# Tuning a minibinder against the HTH-type transcriptional regulator zrp

The target is the HTH-type transcriptional regulator zrp: MLDQRDRKILDLLQRNAGMPVAEVAEQVALSPSACSRRIQRLEEAAYIRGRIAVLDRERIGVPTTVFALIKTAHHSDDWIETFRKSISDIGEIVEAHRLTGSYDYILKVVLPRVEHYDVVYRRLVKRIELFDVSAFISMEVLKSGEALPVDYAR

The starting minibinder is: GGFRIKVLPHLYLIGFFKVGDWVVKVFENDRDRDLLLYRIVNPRGEPVFMKILPRANPRAREIMRREVERLQ

The two are predicted to dock like this:
């Protein structure tokens, strides 16, 4: 069960995983040793899944985002498994979800420019048949959700 | 007829058509000429939507016109 200090520790570390333990401890009013033990327990309990670097999309050369909405008549387990493998093999596809409603899947695709969508699409359909794919270009990023709300953590 | 303008290695702008004030550009990949990329450009000149359709699809222009209508 988490207390408010645990939630603050999670919030600090999700924004800066490299923050020194002494600085985390100061901000949550704990000794460094007590803070270190809490962080260890949060990691052991898998509230903290890992540590990653967050890259700048423009400096990395993929400033363009396209959302592809997929309708398919295929619902067999074999098709879905092939689709999942095809997605996992394509680095430009950074997020994929199976949806409820009139579309079956949404893909988030990052690209150096809009025309590169053609390259990604052709790699995707080498192994699977897609019926209806509509690609929408992200015109502006209004919010990018890097941080999770910690207040619900129990 | 027409023209062929390289926009990427292997990808060429080969035509366009208008839907009101909107433009649908048509691209061909020389590694697989059976699939065409259609790109909708709004009246401000911004690309907003793409769909890839078979070259052989006789309804491709109608499909893209309907997509423009949905974006309005």
């Amino acid at each position: 069960m988490l207390d408010q200090r645990d939630r603050k520790i999670l919030d600090l570390l999700q924004r800066n995983a490299g923050m020194p333990v002494a600085e985390v401890a100061e901000q949550v009013a704990l000794s460094p040793s007590a803070c270190s033990r809490r962080i260890q327990r949060l990691e052991e309990a898998a509230y903290i899944r890992g540590r990653i670097a967050v890259l700048d999309r423009e400096r990395i050369g993929v400033p363009t985002t396209v959302f592809a909405l997929i309708k398919t008549a295929h619902h067999s387990d074999d098709w879905i498994e092939t689709f999942r493998k095809s997605i996992s093999d394509i680095g430009e596809i950074v997020e994929a979800h199976r949806l409820t409603g009139s579309y079956d899947y949404i893909l988030k695709v990052v690209l150096p420019r809009v025309e590169h969508y053609d390259v990604v699409y052709r790699r995707l359909v080498k192994r699977i048949e897609l019926f209806d794919v509509s690609a929408f270009i992200s015109m502006e990023v209004l919010k990018s959700g890097e941080a999770l709300p910690v207040d619900y953590a129990r | 007829g027409g023209f062929r303008i390289k926009v990427l290695p292997h990808l060429y702008l080969i035509g366009f058509f208008k839907v009101g004030d909107w433009v649908v550009k048509v691209f061909e990949n020389d590694r697989d000429r059976d699939l065409l990329l259609y790109r909708i450009v709004n009246p401000r000149g911004e690309p907003v939507f793409m769909k890839i359709l078979p070259r052989a699809n006789p309804r491709a222009r109608e499909i893209m016109r309907r997509e423009v209508e949905r974006l309005q």

Every structure and binding verdict here comes from a computed prediction of the interface, not from a measurement.

## 1. Mutant L8E

Would you expect L8E to loosen this binder's hold on the target?

Prediction: No, the hold is about the same.

Leu8, in the binder's first strand, rests against the target's Arg113, Glu115 and His116. Glutamate forms a salt bridge with Arg113, but loses His116 and brings its negative charge close to Glu115. Elsewhere, binder Lys51 loses a hydrogen bond to the backbone of target Val133. Gains and losses may cancel, and the starting design stays.

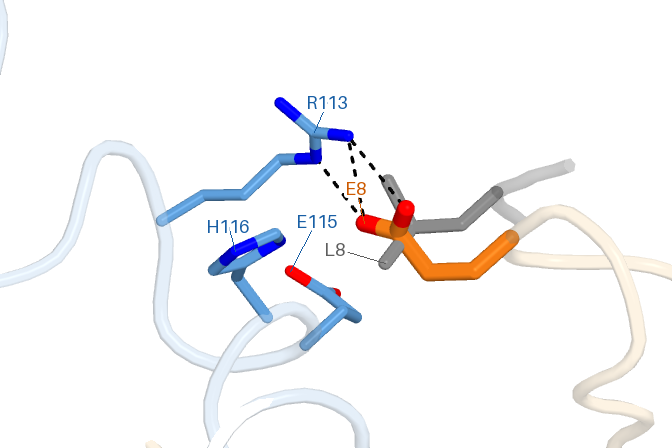
L8E, with the old side chain in gray, the new one in orange, and target Arg113, Glu115 and His116 in blue. In every panel, a dashed line is a polar contact in that particular model; the discussion ignores those that don't recur across predictions.

## 2. Mutant P54K

Does P54K raise binding?

Prediction: It does, and this mutant becomes the best design so far.

Position 54 lies in the binder's fifth strand, where neither proline nor lysine makes a lasting contact with the target. Binder Lys51 even loses its hydrogen bond to target Val133, so the contacts do not explain the gain. Proline restricts the backbone and often suits strands poorly, so replacing it might help the binder's own fold.

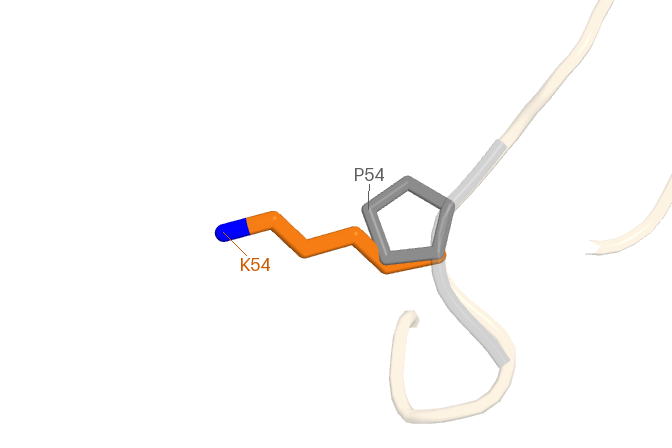
The P54K site, with no target residue near enough to show.

## 3. Mutant L8E on the P54K background

With P54K in place, what verdict describes the effect of L8E on binding?

Prediction: Decline.

Here binder Leu8 touches target Glu115 and His116. Glutamate makes a salt bridge to target Arg113 and a hydrogen bond to the His116 backbone, while staying against Glu115. These new bonds may not repay the cost of drawing a charged group out of water beside an acidic residue. Leu8 stays.

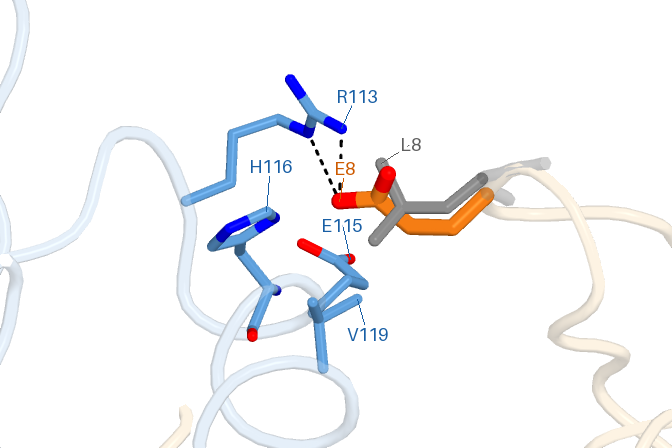
L8E among target Arg113, Glu115, His116 and Val119.

## 4. Mutant E67R

Up, down or flat: where does E67R take binding?

Prediction: Down.

Glu67, on the binder's helix, only grazes target Ser134. Arginine reaches target Phe136, but binder Val7 loses its backbone hydrogen bond to target Arg113. Reversing the charge may shift how the binder sits, gaining one contact at the expense of another. The mutation is dropped.

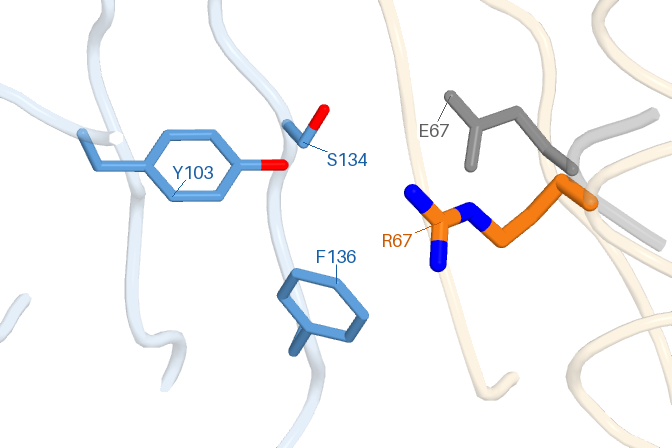
E67R with target Tyr103, Ser134 and Phe136.

## 5. Mutant V48Y

Does V48Y show higher affinity than the best design so far?

Prediction: No, much lower.

Val48, in the binder's fifth strand, pairs backbone to backbone with target Ile137 and leans on Met139. With tyrosine, the binder cannot be placed on the target with confidence, so there are no new contacts to read. A large ring with a polar tip may fit badly beside the paired strands. Valine stays.

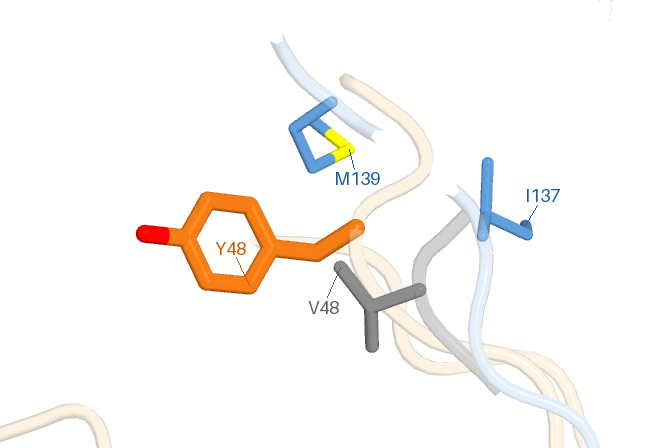
V48Y beside target Ile137 and Met139.

## 6. Mutant F49W

Would you expect F49W to loosen the binder's grip?

Prediction: Yes, and by a lot.

Phe49, also in the fifth strand, lies across target Ser134, Ala135 and Phe136. Tryptophan loses Ala135, and binder Leu37 comes away from target Asp118. Both side chains are aromatic, but the larger one probably cannot lie as snugly along the target's strand. Phe49 is retained.

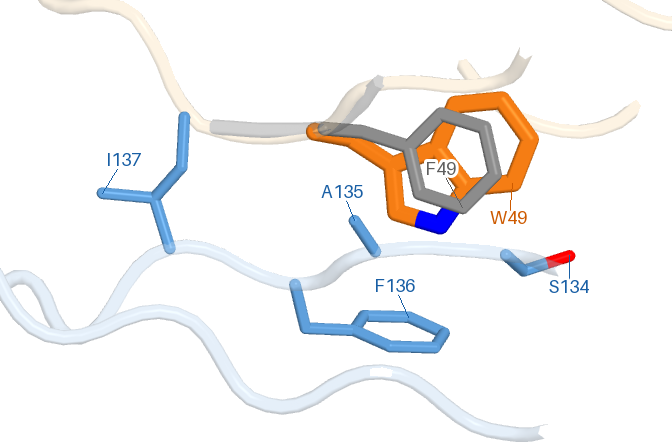
F49W along target Ser134, Ala135, Phe136 and Ile137.

## 7. Mutant M50W

Does M50W strengthen binding?

Prediction: It doesn't; it weakens it sharply.

Met50 reaches from the binder's fifth strand into a largely hydrophobic cluster of target Val66, Val114, Tyr117, Ala135 and Ile137, while its backbone pairs with Ala135. The tryptophan mutant yields no reliable bound arrangement. A flexible methionine likely fits a space that a rigid double ring cannot, and it stays.

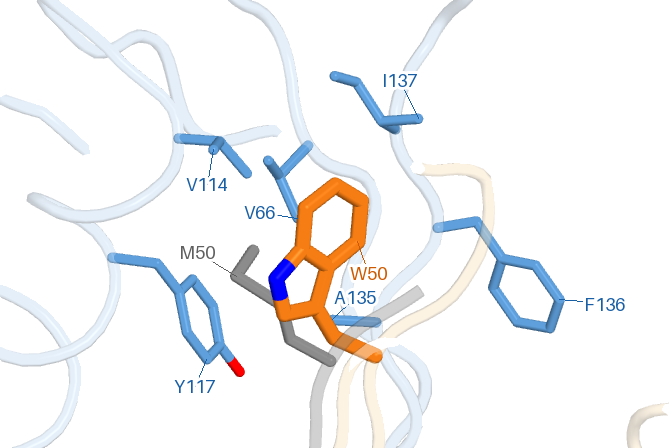
M50W amid target Val66, Val114, Tyr117, Ala135, Phe136 and Ile137.

## 8. Mutant L35W

What is the consequence of L35W for binding?

Prediction: Decline.

Leu35, in the binder's fourth strand, has only a glancing contact with target Arg122. The mutant makes a backbone hydrogen bond to that arginine, but the big ring gains no packing against the target. The contacts leave the decline unexplained, and leucine is kept.

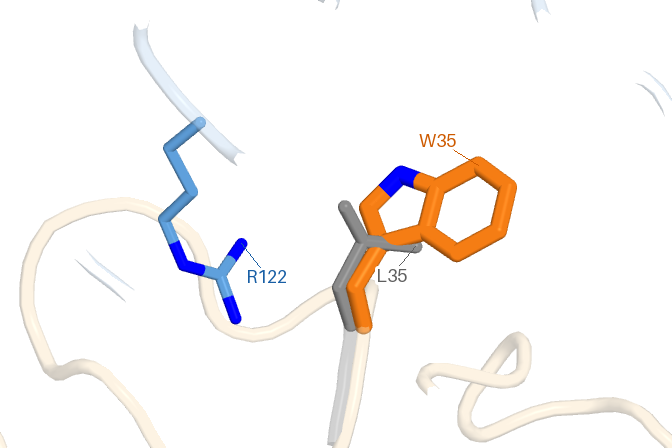
L35W next to target Arg122.

## 9. Mutant E46N

Is binding up, down or flat with E46N?

Prediction: Flat.

Glu46 sits in a binder loop against target Met139. The shorter, neutral asparagine hardly reaches that methionine, which suggests that neither this contact nor the negative charge contributes much. The mutation is not carried forward.

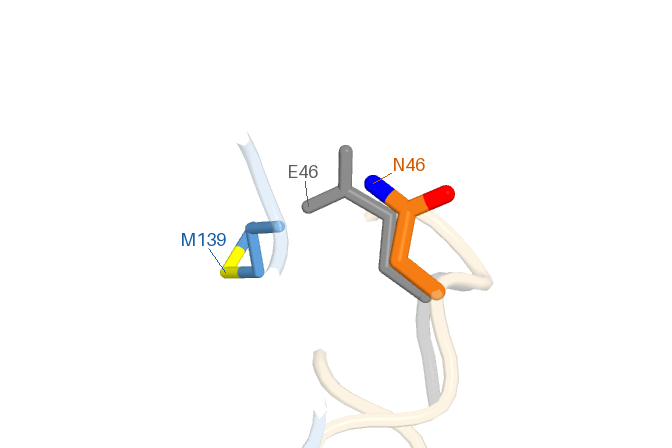
E46N near target Met139.

## 10. Mutant V48I

Does V48I enhance affinity over the best design so far?

Prediction: No, the two are comparable.

Isoleucine preserves the fifth strand's backbone bond to target Ile137 and its contact with Met139, although binder Glu46 slips off Met139. Like valine, isoleucine is hydrophobic and branches close to the backbone, a shape that suits strands. That probably explains why it is tolerated, but with no gain, Val48 remains.

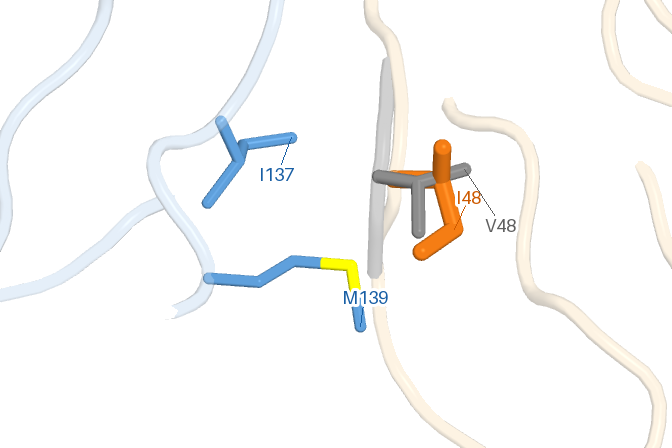
V48I with target Ile137 and Met139.

## 11. Mutant R70K

Should R70K loosen the binder's hold?

Prediction: No, the hold is essentially unchanged.

Arg70, on the binder's helix, just brushes target Tyr103, and lysine makes no persistent target contact. The swap keeps the positive charge and gives up only a marginal interaction, so little seems to be at stake. Arg70 stays.

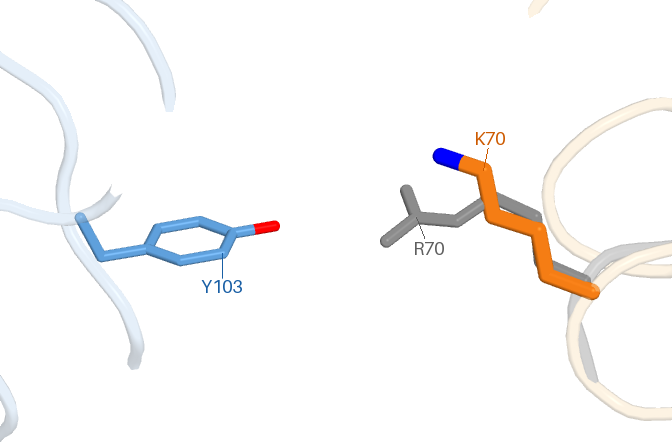
R70K and target Tyr103.

## 12. Mutant L37K

Does L37K raise binding?

Prediction: It doesn't; it lowers it.

Leu37, in the binder's fourth strand, sits against target Asp118, and lysine turns that contact into a salt bridge. Charged groups must shed water to pair up, however, and the bridge may be worth less than the leucine packing it replaces. The mutation is set aside.

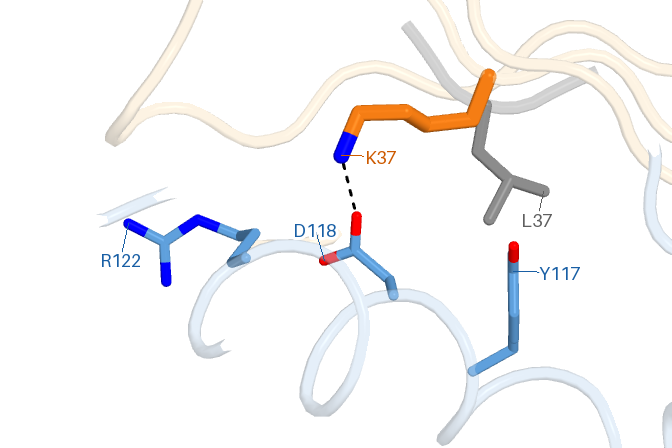
L37K facing target Tyr117, Asp118 and Arg122.

## 13. Mutant V48D

Which word sums up what V48D does to binding?

Prediction: Decline, and a steep one.

Where binder Val48 pairs with target Ile137 and touches Met139, the aspartate mutant gives no trustworthy model of the complex. Aspartate is small, so bulk is an unlikely cause. More plausibly, it is both a poor strand former and a poor partner for a greasy methionine. Valine is kept.

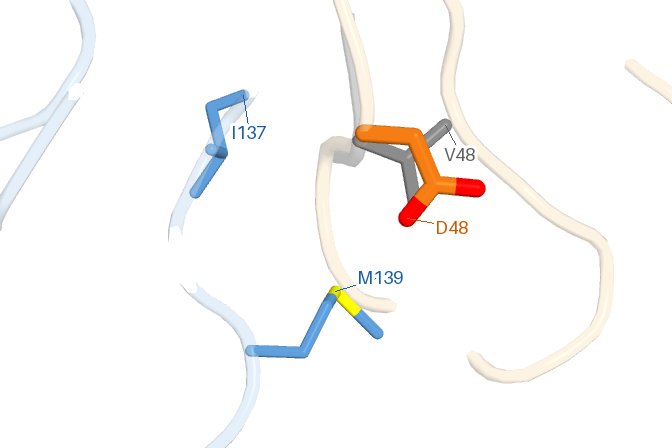
V48D overlaid on the earlier design's pose, with target Ile137 and Met139.

## 14. Mutant L11M

Does L11M send binding up, send it down or leave it flat?

Prediction: Far down.

Leu11, in the binder's second strand, contacts target Asp118. Methionine keeps that contact and adds target Glu115, so the contacts alone do not account for such a large drop. Perhaps leucine's branched shape supports this part of the binder in a way that a flexible chain cannot. Leu11 stays.

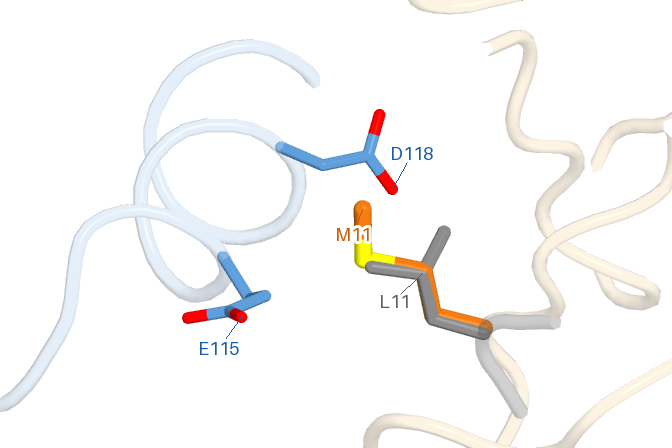
L11M beside target Glu115 and Asp118.

## 15. Mutant V48F

Does V48F bind more tightly than the best design so far?

Prediction: No, less tightly.

Phenylalanine retains the fifth strand's backbone bond to target Ile137 and its packing with Met139. However, binder Glu46 loses Met139 and binder Leu37 loses target Asp118, as though the ring nudges the partners apart. The penalty is milder than with tyrosine, but both rings point to a preference for compact side chains. The mutation is dropped.

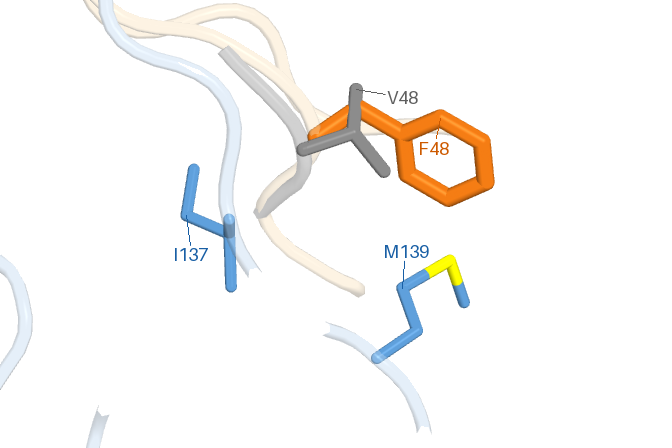
V48F alongside target Ile137 and Met139.

## 16. Mutant R39I

Would you expect R39I to loosen the hold on the target?

Prediction: No, it tightens it.

Arg39, in the binder's fourth strand, touches target Val114 and Glu115 and forms a salt bridge with the latter. Isoleucine keeps only the packing against Glu115, and binder Leu37 loses target Asp118. In exchange, binder Phe27 meets target Glu115, binder Ile52 meets target Tyr117, and binder Lys51 regains its hydrogen bond to the backbone of target Val133.

A shorter side chain that favors strands may let the whole sheet settle more closely, outweighing the lost salt bridge. R39I joins P54K in the best design so far.

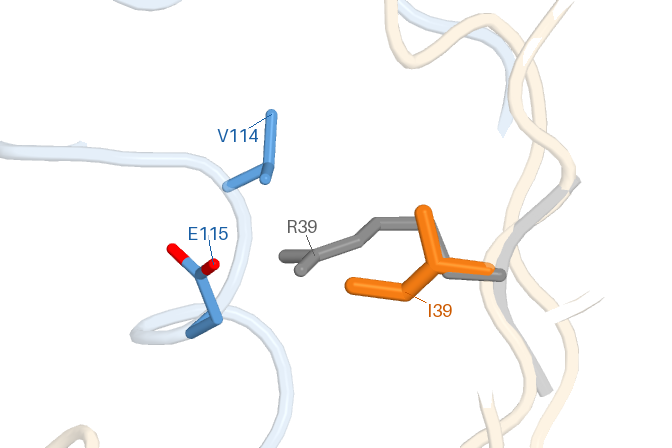
R39I with target Val114 and Glu115.

## 17. Mutant L11K

Does L11K improve binding?

Prediction: It doesn't; binding falls a long way.

Leu11 in the binder's second strand now rests on both Glu115 and Asp118 of the target. Lysine might seem a natural partner for these acids, yet it holds on to neither. Binder Leu8 also loses target His116, although binder Asp32 gains packing with target Arg122. Together with L11M, this suggests that leucine's shape matters more here than complementary charge. Leucine is retained.

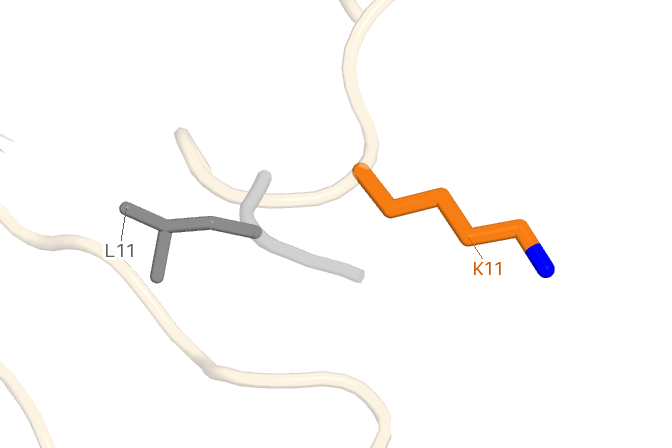
L11K, with the old binder overlaid on the new pose and no target residue near enough to show.

## 18. Mutant L71F

What effect does L71F have on binding?

Prediction: Negligible.

Leu71, on the helix near the binder's C-terminus, has no stable contact with the target. Phenylalanine reaches target Phe136, but this extra aromatic contact appears too peripheral to matter. The mutation is not adopted.

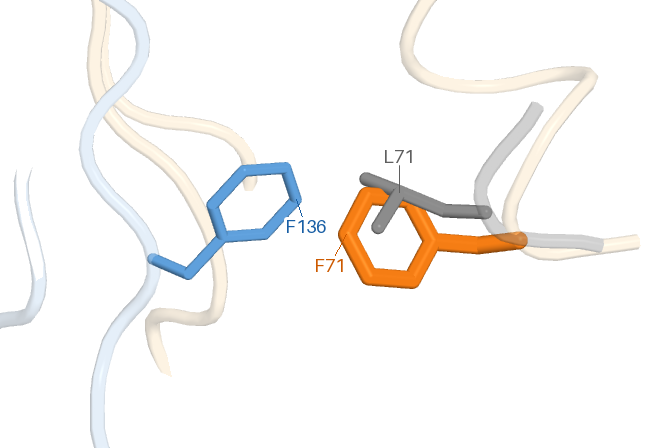
L71F near target Phe136.

## 19. Mutant L8E on the R39I and P54K background

Up, down or flat: how does L8E affect binding with R39I and P54K present?

Prediction: Flat.

Binder Leu8 lies against target Arg113, Glu115 and His116. Glutamate stays in touch with Glu115 and His116, hydrogen-bonds to His116 and forms a salt bridge with Arg113. Again, the cost of placing a charge beside Glu115 may offset the new bonds. Leu8 stays.

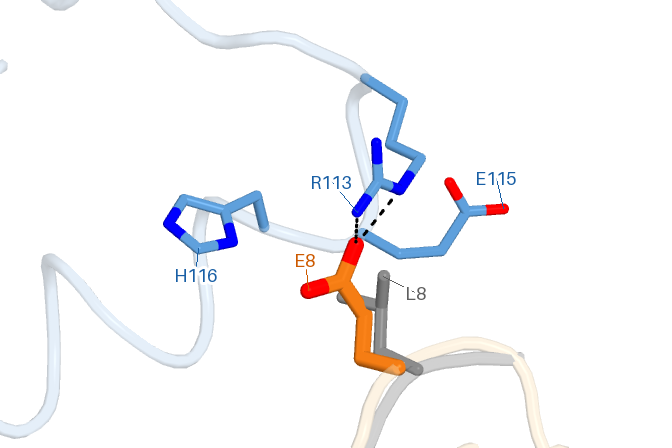
L8E with target Arg113, Glu115 and His116.

## What this target wants from a binder

The best design overall carries R39I and P54K. Its interface is modelled with confidence, and it is predicted to bind far better than the starting design.

Its sequence is: GGFRIKVLPHLYLIGFFKVGDWVVKVFENDRDRDLLLYIIVNPRGEPVFMKILKRANPRAREIMRREVERLQ

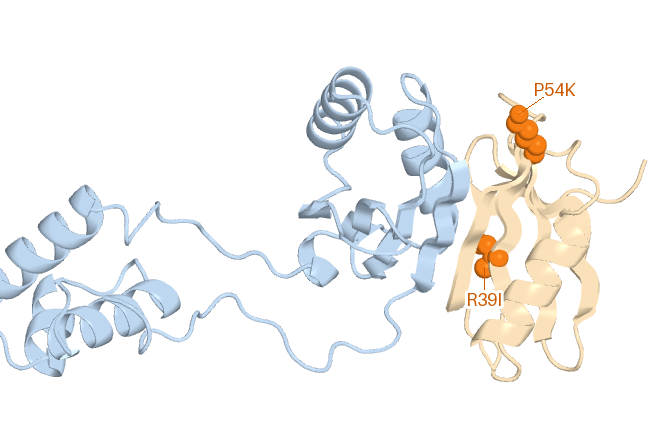
The final complex, with the target in pale blue, the binder in pale orange, and the R39I and P54K side chains as orange spheres.

The predictions favor a binder whose fifth strand pairs with the target's strand, through backbone bonds from binder Val48 and Met50 to target Ile137 and Ala135. Binder position 48 does best with a compact hydrophobic residue, valine or isoleucine. Phenylalanine suits position 49, and methionine at 50 fits the target's hydrophobic cluster. Aromatic rings or aspartate at 48, and tryptophan at 49 or 50, are disfavored. Further along, binder Lys51 bonds with target Asp132, Val133 and Ser134, and binder Ile52 meets target Tyr117 and Tyr121, though no mutant tests either position.

Against the target's helix, the predictions favor moderately sized, branched hydrophobic side chains on the binder, despite the acidic surface: leucine at 11 and 37, and isoleucine at 39. Position 11 tolerates neither methionine nor lysine, and leucine is preferred to tryptophan at 35. Polar contacts complete this side, linking binder Val7 to target Arg113, binder Asn29 to target Asp118, and binder Asp32 and Leu35 to target Arg122.

Adding a contact is not enough to improve predicted binding. New salt bridges from binder positions 8 and 37, and new contacts with target Phe136 from the binder's helix, are neutral or harmful, while lysine in place of proline at 54 helps without any lasting target contact. The predictions appear to favor a well-formed, closely fitting sheet over extra bulk or extra charge pairs.